# Refining a minibinder against an Rrf2 family regulator

The binder covers a surface formed by the target's amino terminus, nearby aromatic side chains, and a helical stretch where leucines lie beside positively charged residues. The target is an Rrf2 family transcriptional regulator from Planctomycetota, and the binder is a three-helix protein of 71 residues. All structures and binding effects here are computed, not measured.

Target sequence: MLSTTSEYALRIMIALTEAGGDSMTTEQIGNFTNVPVDYAGKVLQWLGRAQLVRGRRGRGGGFKLSCDPNATSLLDIVNVIDPLQRITSCPLERDQHKDKLCALHRRIDEVIAQLEDSLRSMTLTSVVEEGDGEPSLCQPSNNGGESQPGVSNREVARQPAAGPSQPQ

Starting binder: SILADVLLEFMREYPDDEEAYEQVAEVYYWQFLKQLKRQREMGLGPEEPEREYREFERRYNEVLEENRRRS

Co-folded model of the target and the binder:
Amino acid sequence: MLSTTSEYALRIMIALTEAGGDSMTTEQIGNFTNVPVDYAGKVLQWLGRAQLVRGRRGRGGGFKLSCDPNATSLLDIVNVIDPLQRITSCPLERDQHKDKLCALHRRIDEVIAQLEDSLRSMTLTSVVEEGDGEPSLCQPSNNGGESQPGVSNREVARQPAAGPSQPQ
Amino acid sequence: SILADVLLEFMREYPDDEEAYEQVAEVYYWQFLKQLKRQREMGLGPEEPEREYREFERRYNEVLEENRRRS
């Protein structure tokens, strides 16, 4: 089943995708995603080992994507952190309630399969684009701003009101 | 979590089935132990899995009481 660490990794990767190639420090990432900063630091190390993010040292340093967000699915990220495991047999098999236990394990496995299919079908880019105009699911404060299906932080900071220009 | 929701819904469908209750608790406990192991491998503490486990226990007991009232 999807672990807390996997959820945090997804939030982090979506935030970096929204940053559009700009770096974010570990503190910025933790604050932006509502992930404890020390926790985010360790997750970023694992994402870096998988070459999903790249760290930079020095002034203006931080983390940015080193993967293609158009080709990286949410399932790819989960498989790096804590892969979902399908239940193909009844690991808690007992003689007393075999039919009910099989039903429970089958129900859990169906949920896992649906989750895998959903995560496989979504890319980092698609998740960011789908959320345009809505607050983030993970937003703790009032200014969710614009689009983020799972995280809205970049949109809040980015767009002028209805302005036609991007003079920034 | 999604797992907790599935397990607790299963308990509601089988009220007064003590073996179903025991298996629900056992499934969640094994997932909790697995999360603890993964946390250690990543250099993370047990606080998040422990908090989730306590929340599951609270919800589990609520479902038990609800089922008792229905029967």

Each variant is built on, and compared with, the best design so far. Mutations always refer to the binder.

## 1. Glu26Met, Val27Lys and Glu52Arg

In helix 2, Glu26 has no lasting contact and Val27 grazes target Leu104, His105 and Ile108. In helix 3, Glu52 hydrogen-bonds to target Thr4. Modelled with the target, the variant is seemingly a far weaker binder. It cannot be placed reliably, perhaps partly because lysine brings charge to a greasy patch.

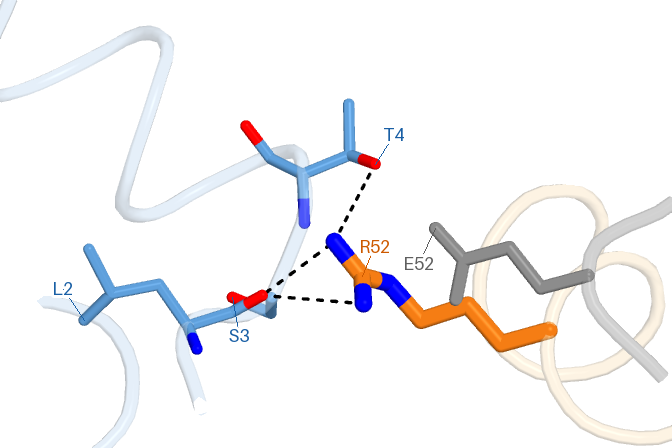
Glu52Arg, with the old side chain gray, the new one orange, and target Leu2, Ser3 and Thr4 blue. Here and below, any dashes link polar atoms that lie close in one sampled model; the text follows the consensus of the predictions, so the two can differ.

## 2. Phe10Ile and Leu44Glu

Phe10 in helix 1 rests against target Lys100 and Leu104, and loop residue Leu44 against target Tyr39 and Lys42. Bearing these mutations, the binder is predicted to bind much less strongly. No dependable arrangement emerges; lost hydrophobic surface is a plausible cause.

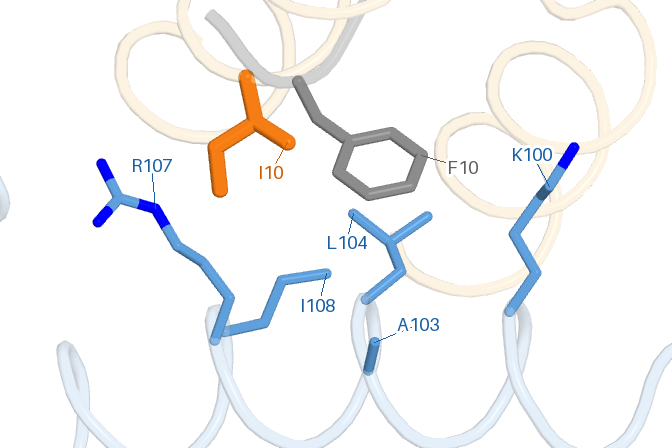
Phe10Ile beside target Lys100, Leu104 and Arg107.

## 3. Gln23Tyr and Arg38Phe

In helix 2, Gln23 touches target Leu101, and Arg38 hydrogen-bonds to the backbone of target Ile81. Following the mutations, predicted binding is reduced. The new placement is uncertain, though phenylalanine cannot replace arginine as a hydrogen-bond donor.

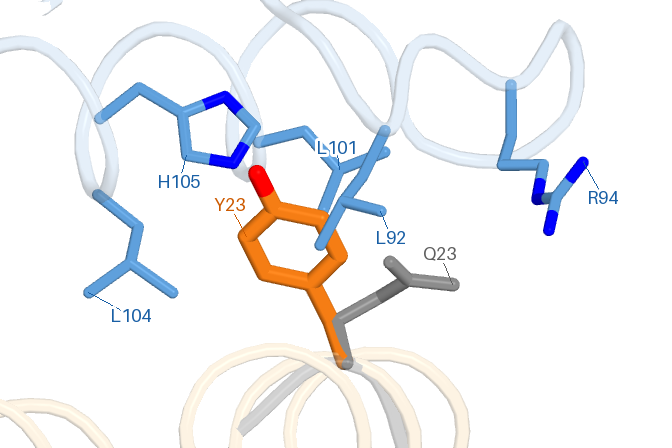
Gln23Tyr, overlaid on the earlier pose, near target Leu92, Leu101 and His105.

## 4. Gln23Glu and Gln31Trp

Gln23 lies against target Leu101, while Gln31, further along helix 2, has no regular partner. The modelled variant appears to be a stronger binder, and both mutations are kept.

Glu23 touches target Leu92 and Leu101 and hydrogen-bonds to His105, while Trp31 covers target Met1, Leu2 and Ser3. As the binder shifts, its Lys34 gains a salt bridge to target Asp82 and its Val6 leaves target Val111. The carboxylate, a good acceptor, and the broad indole ring may both contribute.

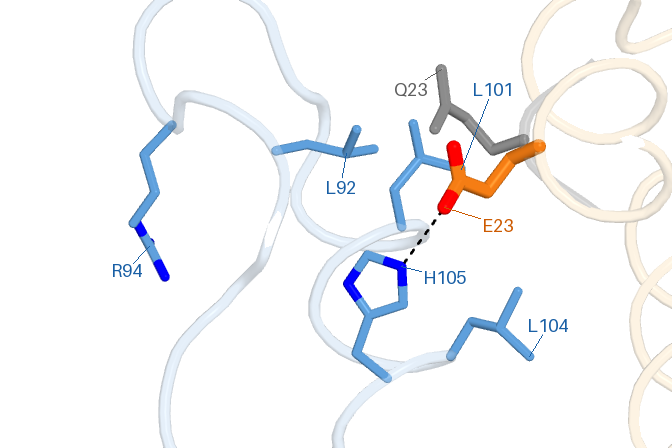
Gln23Glu among target Leu92, Leu101 and His105.

## 5. Lys37Arg and Gln39Asn

In helix 2, Lys37 makes no sustained contact, and Gln39 hydrogen-bonds to target Thr5 and Tyr39. With these mutations, the binder is expected to bind far more strongly, and both carry forward.

Asn39 keeps the same partners and Arg37 finds none. The binder moves, and its Glu52 loses target Thr4. These contacts do not explain the large gain.

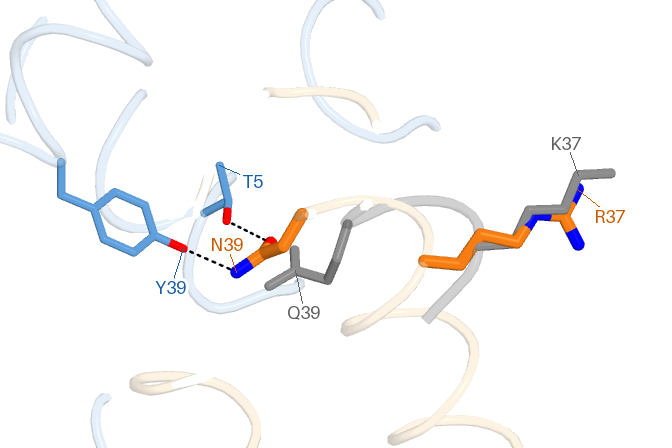
Gln39Asn and Lys37Arg with target Thr5 and Tyr39.

## 6. Glu23Gln and Trp31Gln

Glu23 engages target Leu101 and His105, and Trp31 covers the target's first three residues. After both revert, computed binding falls sharply. Gln23 retains only Leu101, Gln31 merely brushes target Met1, and binder Gln35 loses a hydrogen bond to target Asp82. The pair seems important, though their effects are not separated.

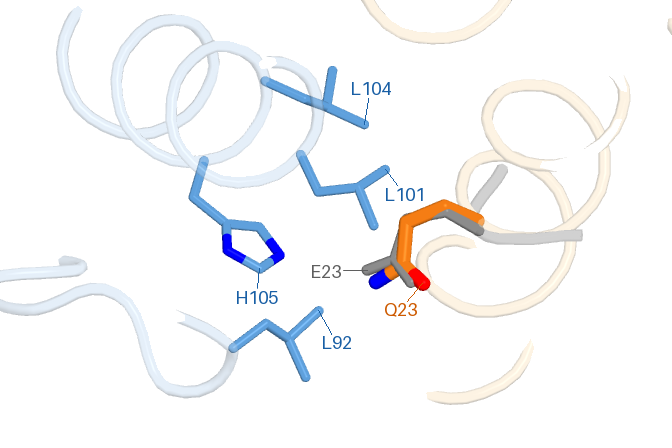
Glu23Gln beside target Leu101 and His105.

## 7. Glu13Ile, Arg51Val and Phe56Ile

Glu13 in helix 1 forms a salt bridge with target Arg107. In helix 3, Arg51 lacks a consistent partner and Phe56 touches target Pro164. In the model, this variant looks like a much weaker binder. Its position is unresolved; removing the charge pair may contribute.

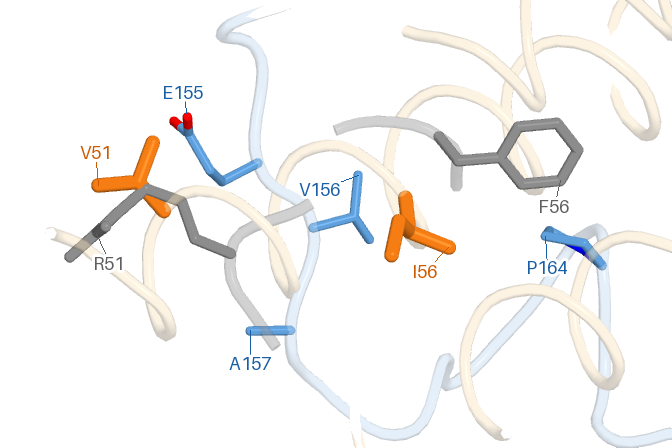
Arg51Val and Phe56Ile, overlaid on the earlier pose, near target Glu155 and Pro164.

## 8. Glu47Arg and Arg51Lys

Neither helix 3 residue contacts the target persistently. Carrying both mutations, the binder has about the same predicted affinity, and neither is kept. Arg47 forms a salt bridge with target Asp38, which may only repay the cost of displacing water.

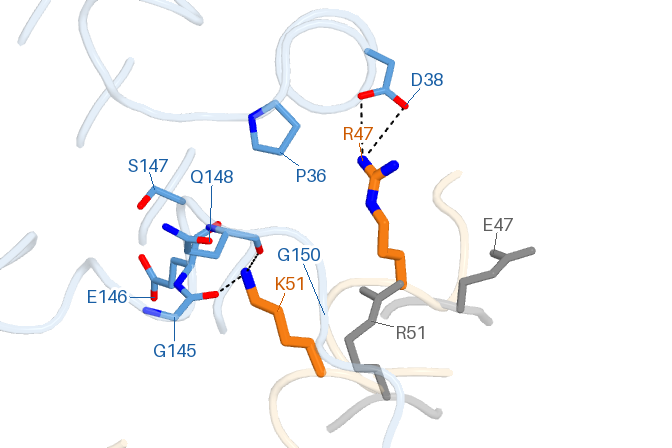
Arg51Lys and Glu47Arg with target Pro36, Asp38 and Glu146.

## 9. Tyr29Gly and Arg51Glu

Tyr29 in helix 2 leans on target Pro167, while Arg51 has no fixed partner. Following these changes, modelled binding is greatly reduced. No trustworthy complex results. Glycine may destabilize the helix, but the charge reversal could also matter.

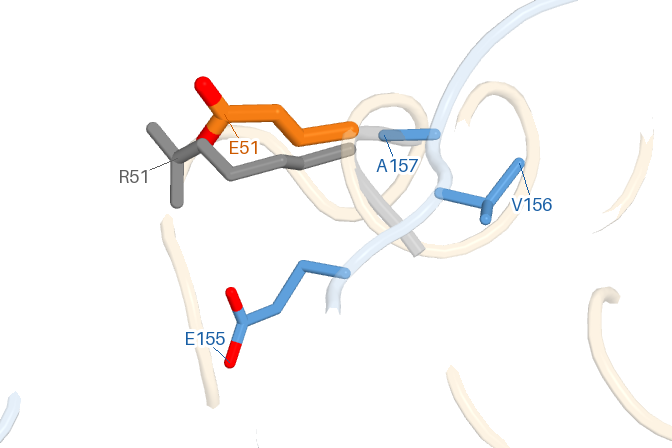
Arg51Glu, overlaid on the earlier pose, near target Glu155, Val156 and Ala157.

## 10. Trp31Gln and Glu57Ala

Trp31 spans target Met1 to Ser3, and Glu57 in helix 3 touches target Pro164. The computed variant is seemingly a weaker binder. Gln31 only skims Met1, Ala57 has no stable contact, and binder Gln35 again loses target Asp82. Losing the indole's coverage is a likely contributor, as in variant 6.

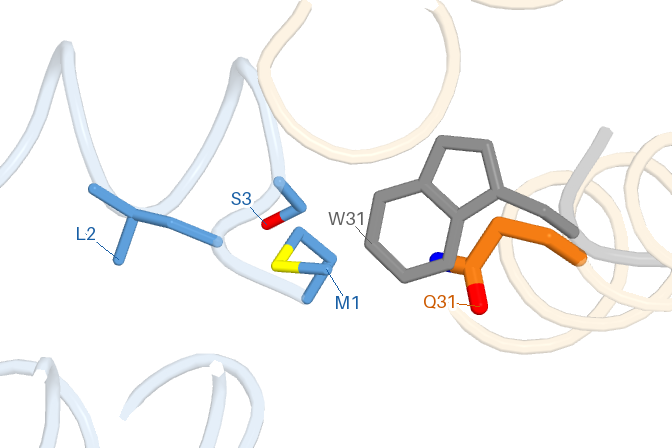
Trp31Gln against target Met1, Leu2 and Ser3.

## 11. Leu3Val and Arg38Gly

Leu3 in helix 1 contacts target Met1 and Ile108. Arg38 bonds to the backbone of target Ile81 and lies against Asp82. So mutated, the binder is predicted to hold the target far less tightly.

Val3 reaches only Met1, and Gly38 makes no lasting contact. Binder Phe10 also loses target Leu101, and binder Gln35 loses target Asp82. The shorter side chains probably leave gaps.

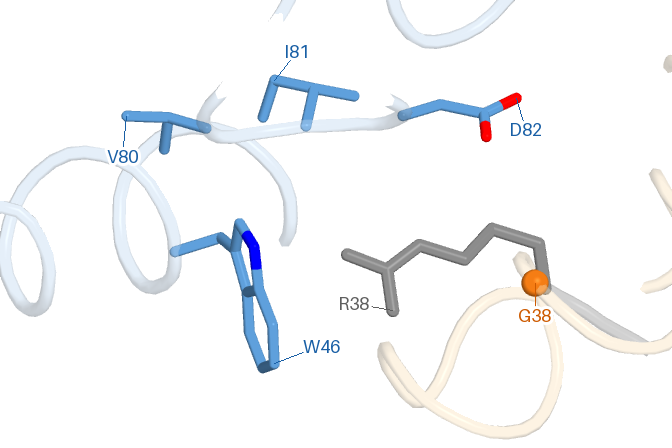
Arg38Gly beside target Trp46, Val80, Ile81 and Asp82.

## 12. Phe10Asp and Arg51Glu

Phe10 nestles among target Lys100, Leu101 and Leu104, whereas Arg51 is unengaged. After these mutations, expected binding drops steeply.

Glu51 stays unengaged. Asp10 keeps Leu104 and pairs with target Arg107, which binder Glu13 loses. Binder Glu26 gains a salt bridge to target Arg94, but hydrogen bonds to target His105 and Asp82 disappear. New charge pairs apparently cannot make up for the lost packing and bonds.

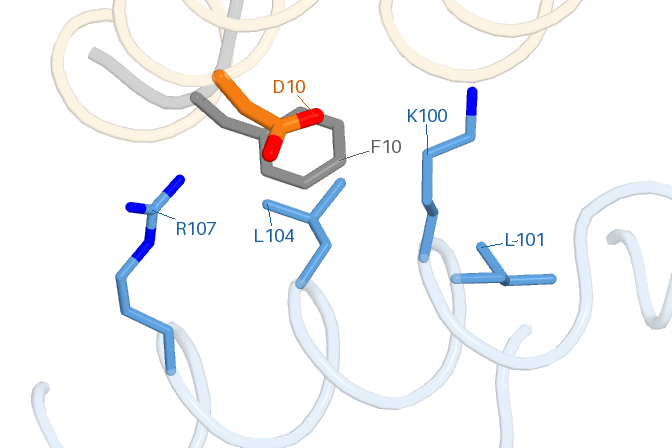
Phe10Asp among target Lys100, Leu101, Leu104 and Arg107.

## 13. Glu57Leu and Asn61Arg

In helix 3, Glu57 touches target Pro164 and Asn61 has no regular contact. The modelled variant seems little different as a binder and is not retained. Neither new residue engages the target, suggesting that Glu57's contact is dispensable.

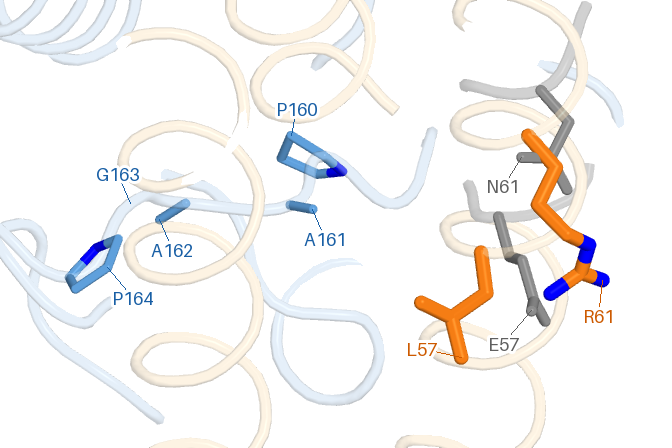
Glu57Leu and Asn61Arg near target Pro160 through Pro164.

## 14. Glu23Gln, Trp31Gln and Met42Ile

Glu23 meets target Leu101 and His105, and Trp31 the target's amino terminus. Met42, ending helix 2, fits among target Thr5, Trp46 and Ile81. Bearing all three mutations, the binder is computed to bind much more weakly.

The losses of variant 6 recur, and Ile42 retains only Trp46. Branched isoleucine may lack methionine's reach, but the reversions alone already suffice for a large predicted drop.

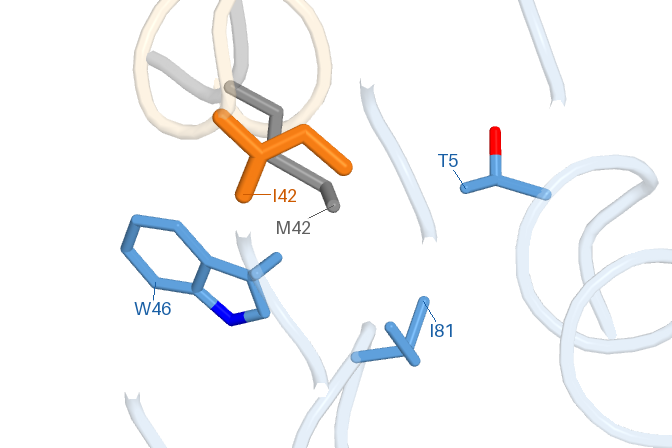
Met42Ile among target Thr5, Trp46 and Ile81.

## 15. Tyr28Leu and Pro49Phe

Neither Tyr28 in helix 2 nor Pro49 in helix 3 stays in contact with the target. Following their replacement, predicted binding is severely reduced. No convincing placement offers an explanation, though the binder's own fold might be disturbed.

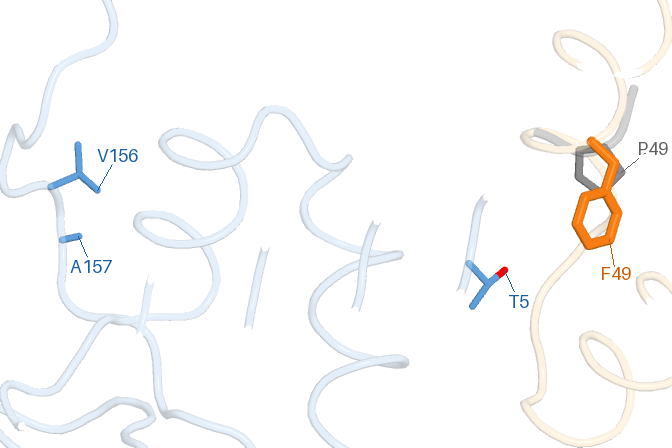
Pro49Phe near target Thr5, Val156 and Ala157.

## 16. Tyr14His, Trp30Gln and Glu48Ile

Loop residue Tyr14 touches target Lys100, and Trp30 in helix 2 has no steady partner. Glu48 in helix 3 contacts target Thr4 and Tyr39 and hydrogen-bonds to Tyr8. Modelled in complex, the variant is seemingly a stronger binder, and all three mutations are kept.

His14 still touches Lys100, and Gln30 remains free. Ile48 rests against Thr4, Tyr8 and Tyr39, and binder Glu52 regains target Thr4. A nonpolar side chain may suit these aromatic rings better than a carboxylate, although its effect is not isolated.

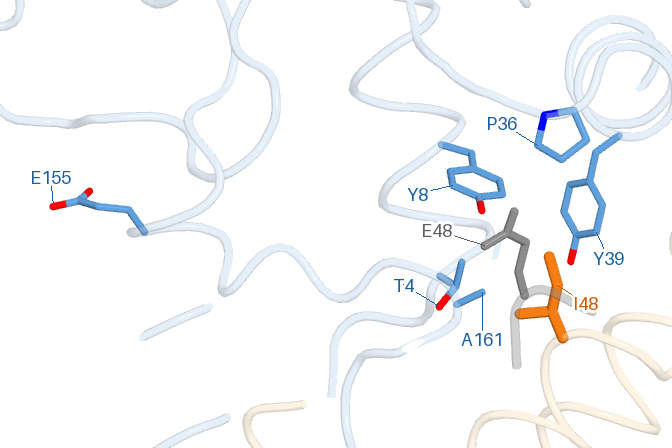
Glu48Ile among target Thr4, Tyr8 and Tyr39.

## 17. Leu3Thr and Glu41Asp

Leu3 bridges target Met1 and Ile108, while Glu41 in helix 2 grazes target Trp46. With these mutations, the binder is expected to bind far less strongly. Asp41 still grazes Trp46, but Thr3 loses Ile108, so a smaller, more polar residue may fit poorly here.

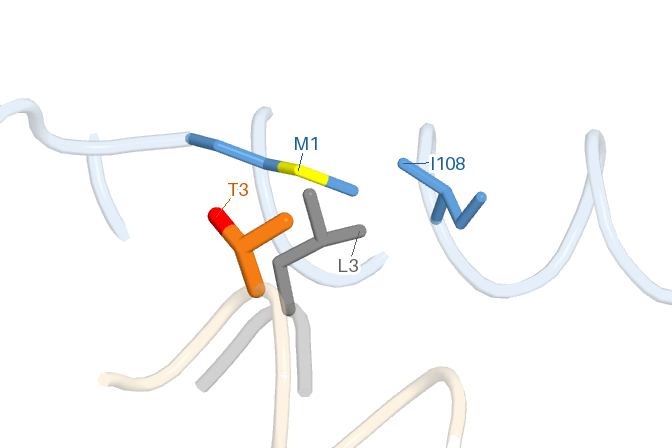
Leu3Thr with target Met1 and Ile108.

## 18. Leu3Met, His14Phe and Ala20Trp

Leu3 contacts target Met1 and Ile108, His14 touches target Lys100, and Ala20 in helix 2 just reaches target Leu101. After these mutations, computed binding is greatly diminished.

Met3 and Phe14 keep those partners, and Trp20 presses on target Lys100, Leu101 and Leu104. Despite added contacts elsewhere, binder Phe10 loses Leu101 and binder Glu23 loses its bond to target His105. The bulky tryptophan may crowd an already occupied patch.

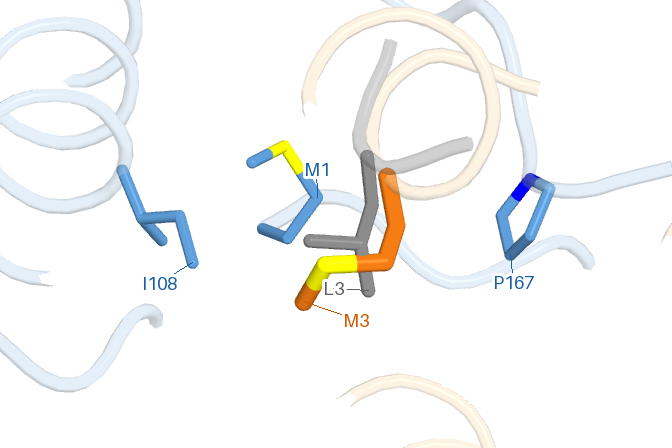
Leu3Met with target Met1, Ile108 and Pro167.

## 19. Gln35Met and Glu55His

Gln35 in helix 2 hydrogen-bonds to target Asp82, and Glu55 in helix 3 has no persistent contact. The modelled variant appears to be a weaker binder. Met35 touches target Ser3 instead, His55 stays free, and binder Trp31 loses target Leu2. Methionine's inability to donate that hydrogen bond may be responsible.

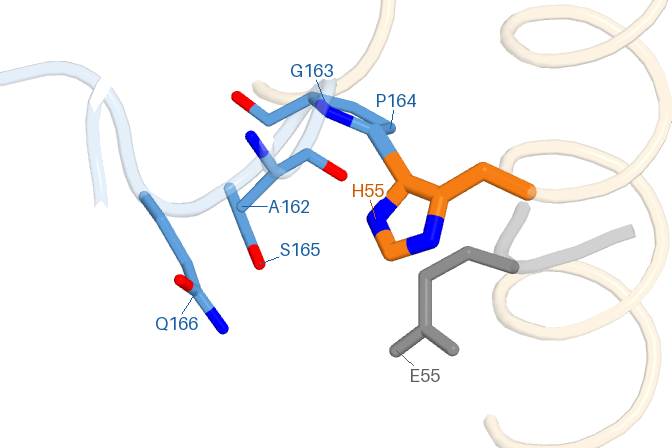
Glu55His near target Ala162 through Gln166.

## What the target wants

The best design overall is variant 16, predicted to bind far better than the start. It carries Tyr14His, Gln23Glu, Trp30Gln, Gln31Trp, Lys37Arg, Gln39Asn and Glu48Ile.

Final binder: SILADVLLEFMREHPDDEEAYEEVAEVYYQWFLKQLRRNREMGLGPEIPEREYREFERRYNEVLEENRRRS

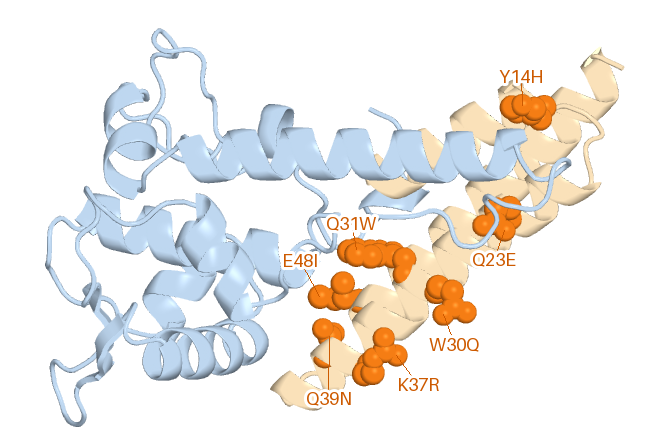
The final complex, with the target pale blue, the binder pale orange and side chains changed from the start as orange spheres.

Because mutations come in groups, preferences at single positions are inferences. The predictions favor hydrophobic binder residues over the target's nonpolar patches: Leu3 on Met1 and Ile108, Phe10 on Leu101 and Leu104, Trp31 on the amino terminus, Met42 on Trp46 and Ile81, Leu44 on Tyr39, and Ile48 on Tyr8 and Tyr39.

Around these, they favor matched polar groups: acidic Glu13 and Glu23 for target Arg107 and His105, the donors Lys34 and Gln35 for target Asp82, Arg38 for the target backbone at Val80 and Ile81, and the short amide Asn39, introduced with Arg37, for target Tyr39.

They disfavor shrinking or charging the hydrophobic anchors, crowding position 20, and putting glycine in helix 2. An extra salt bridge does not necessarily improve predicted binding.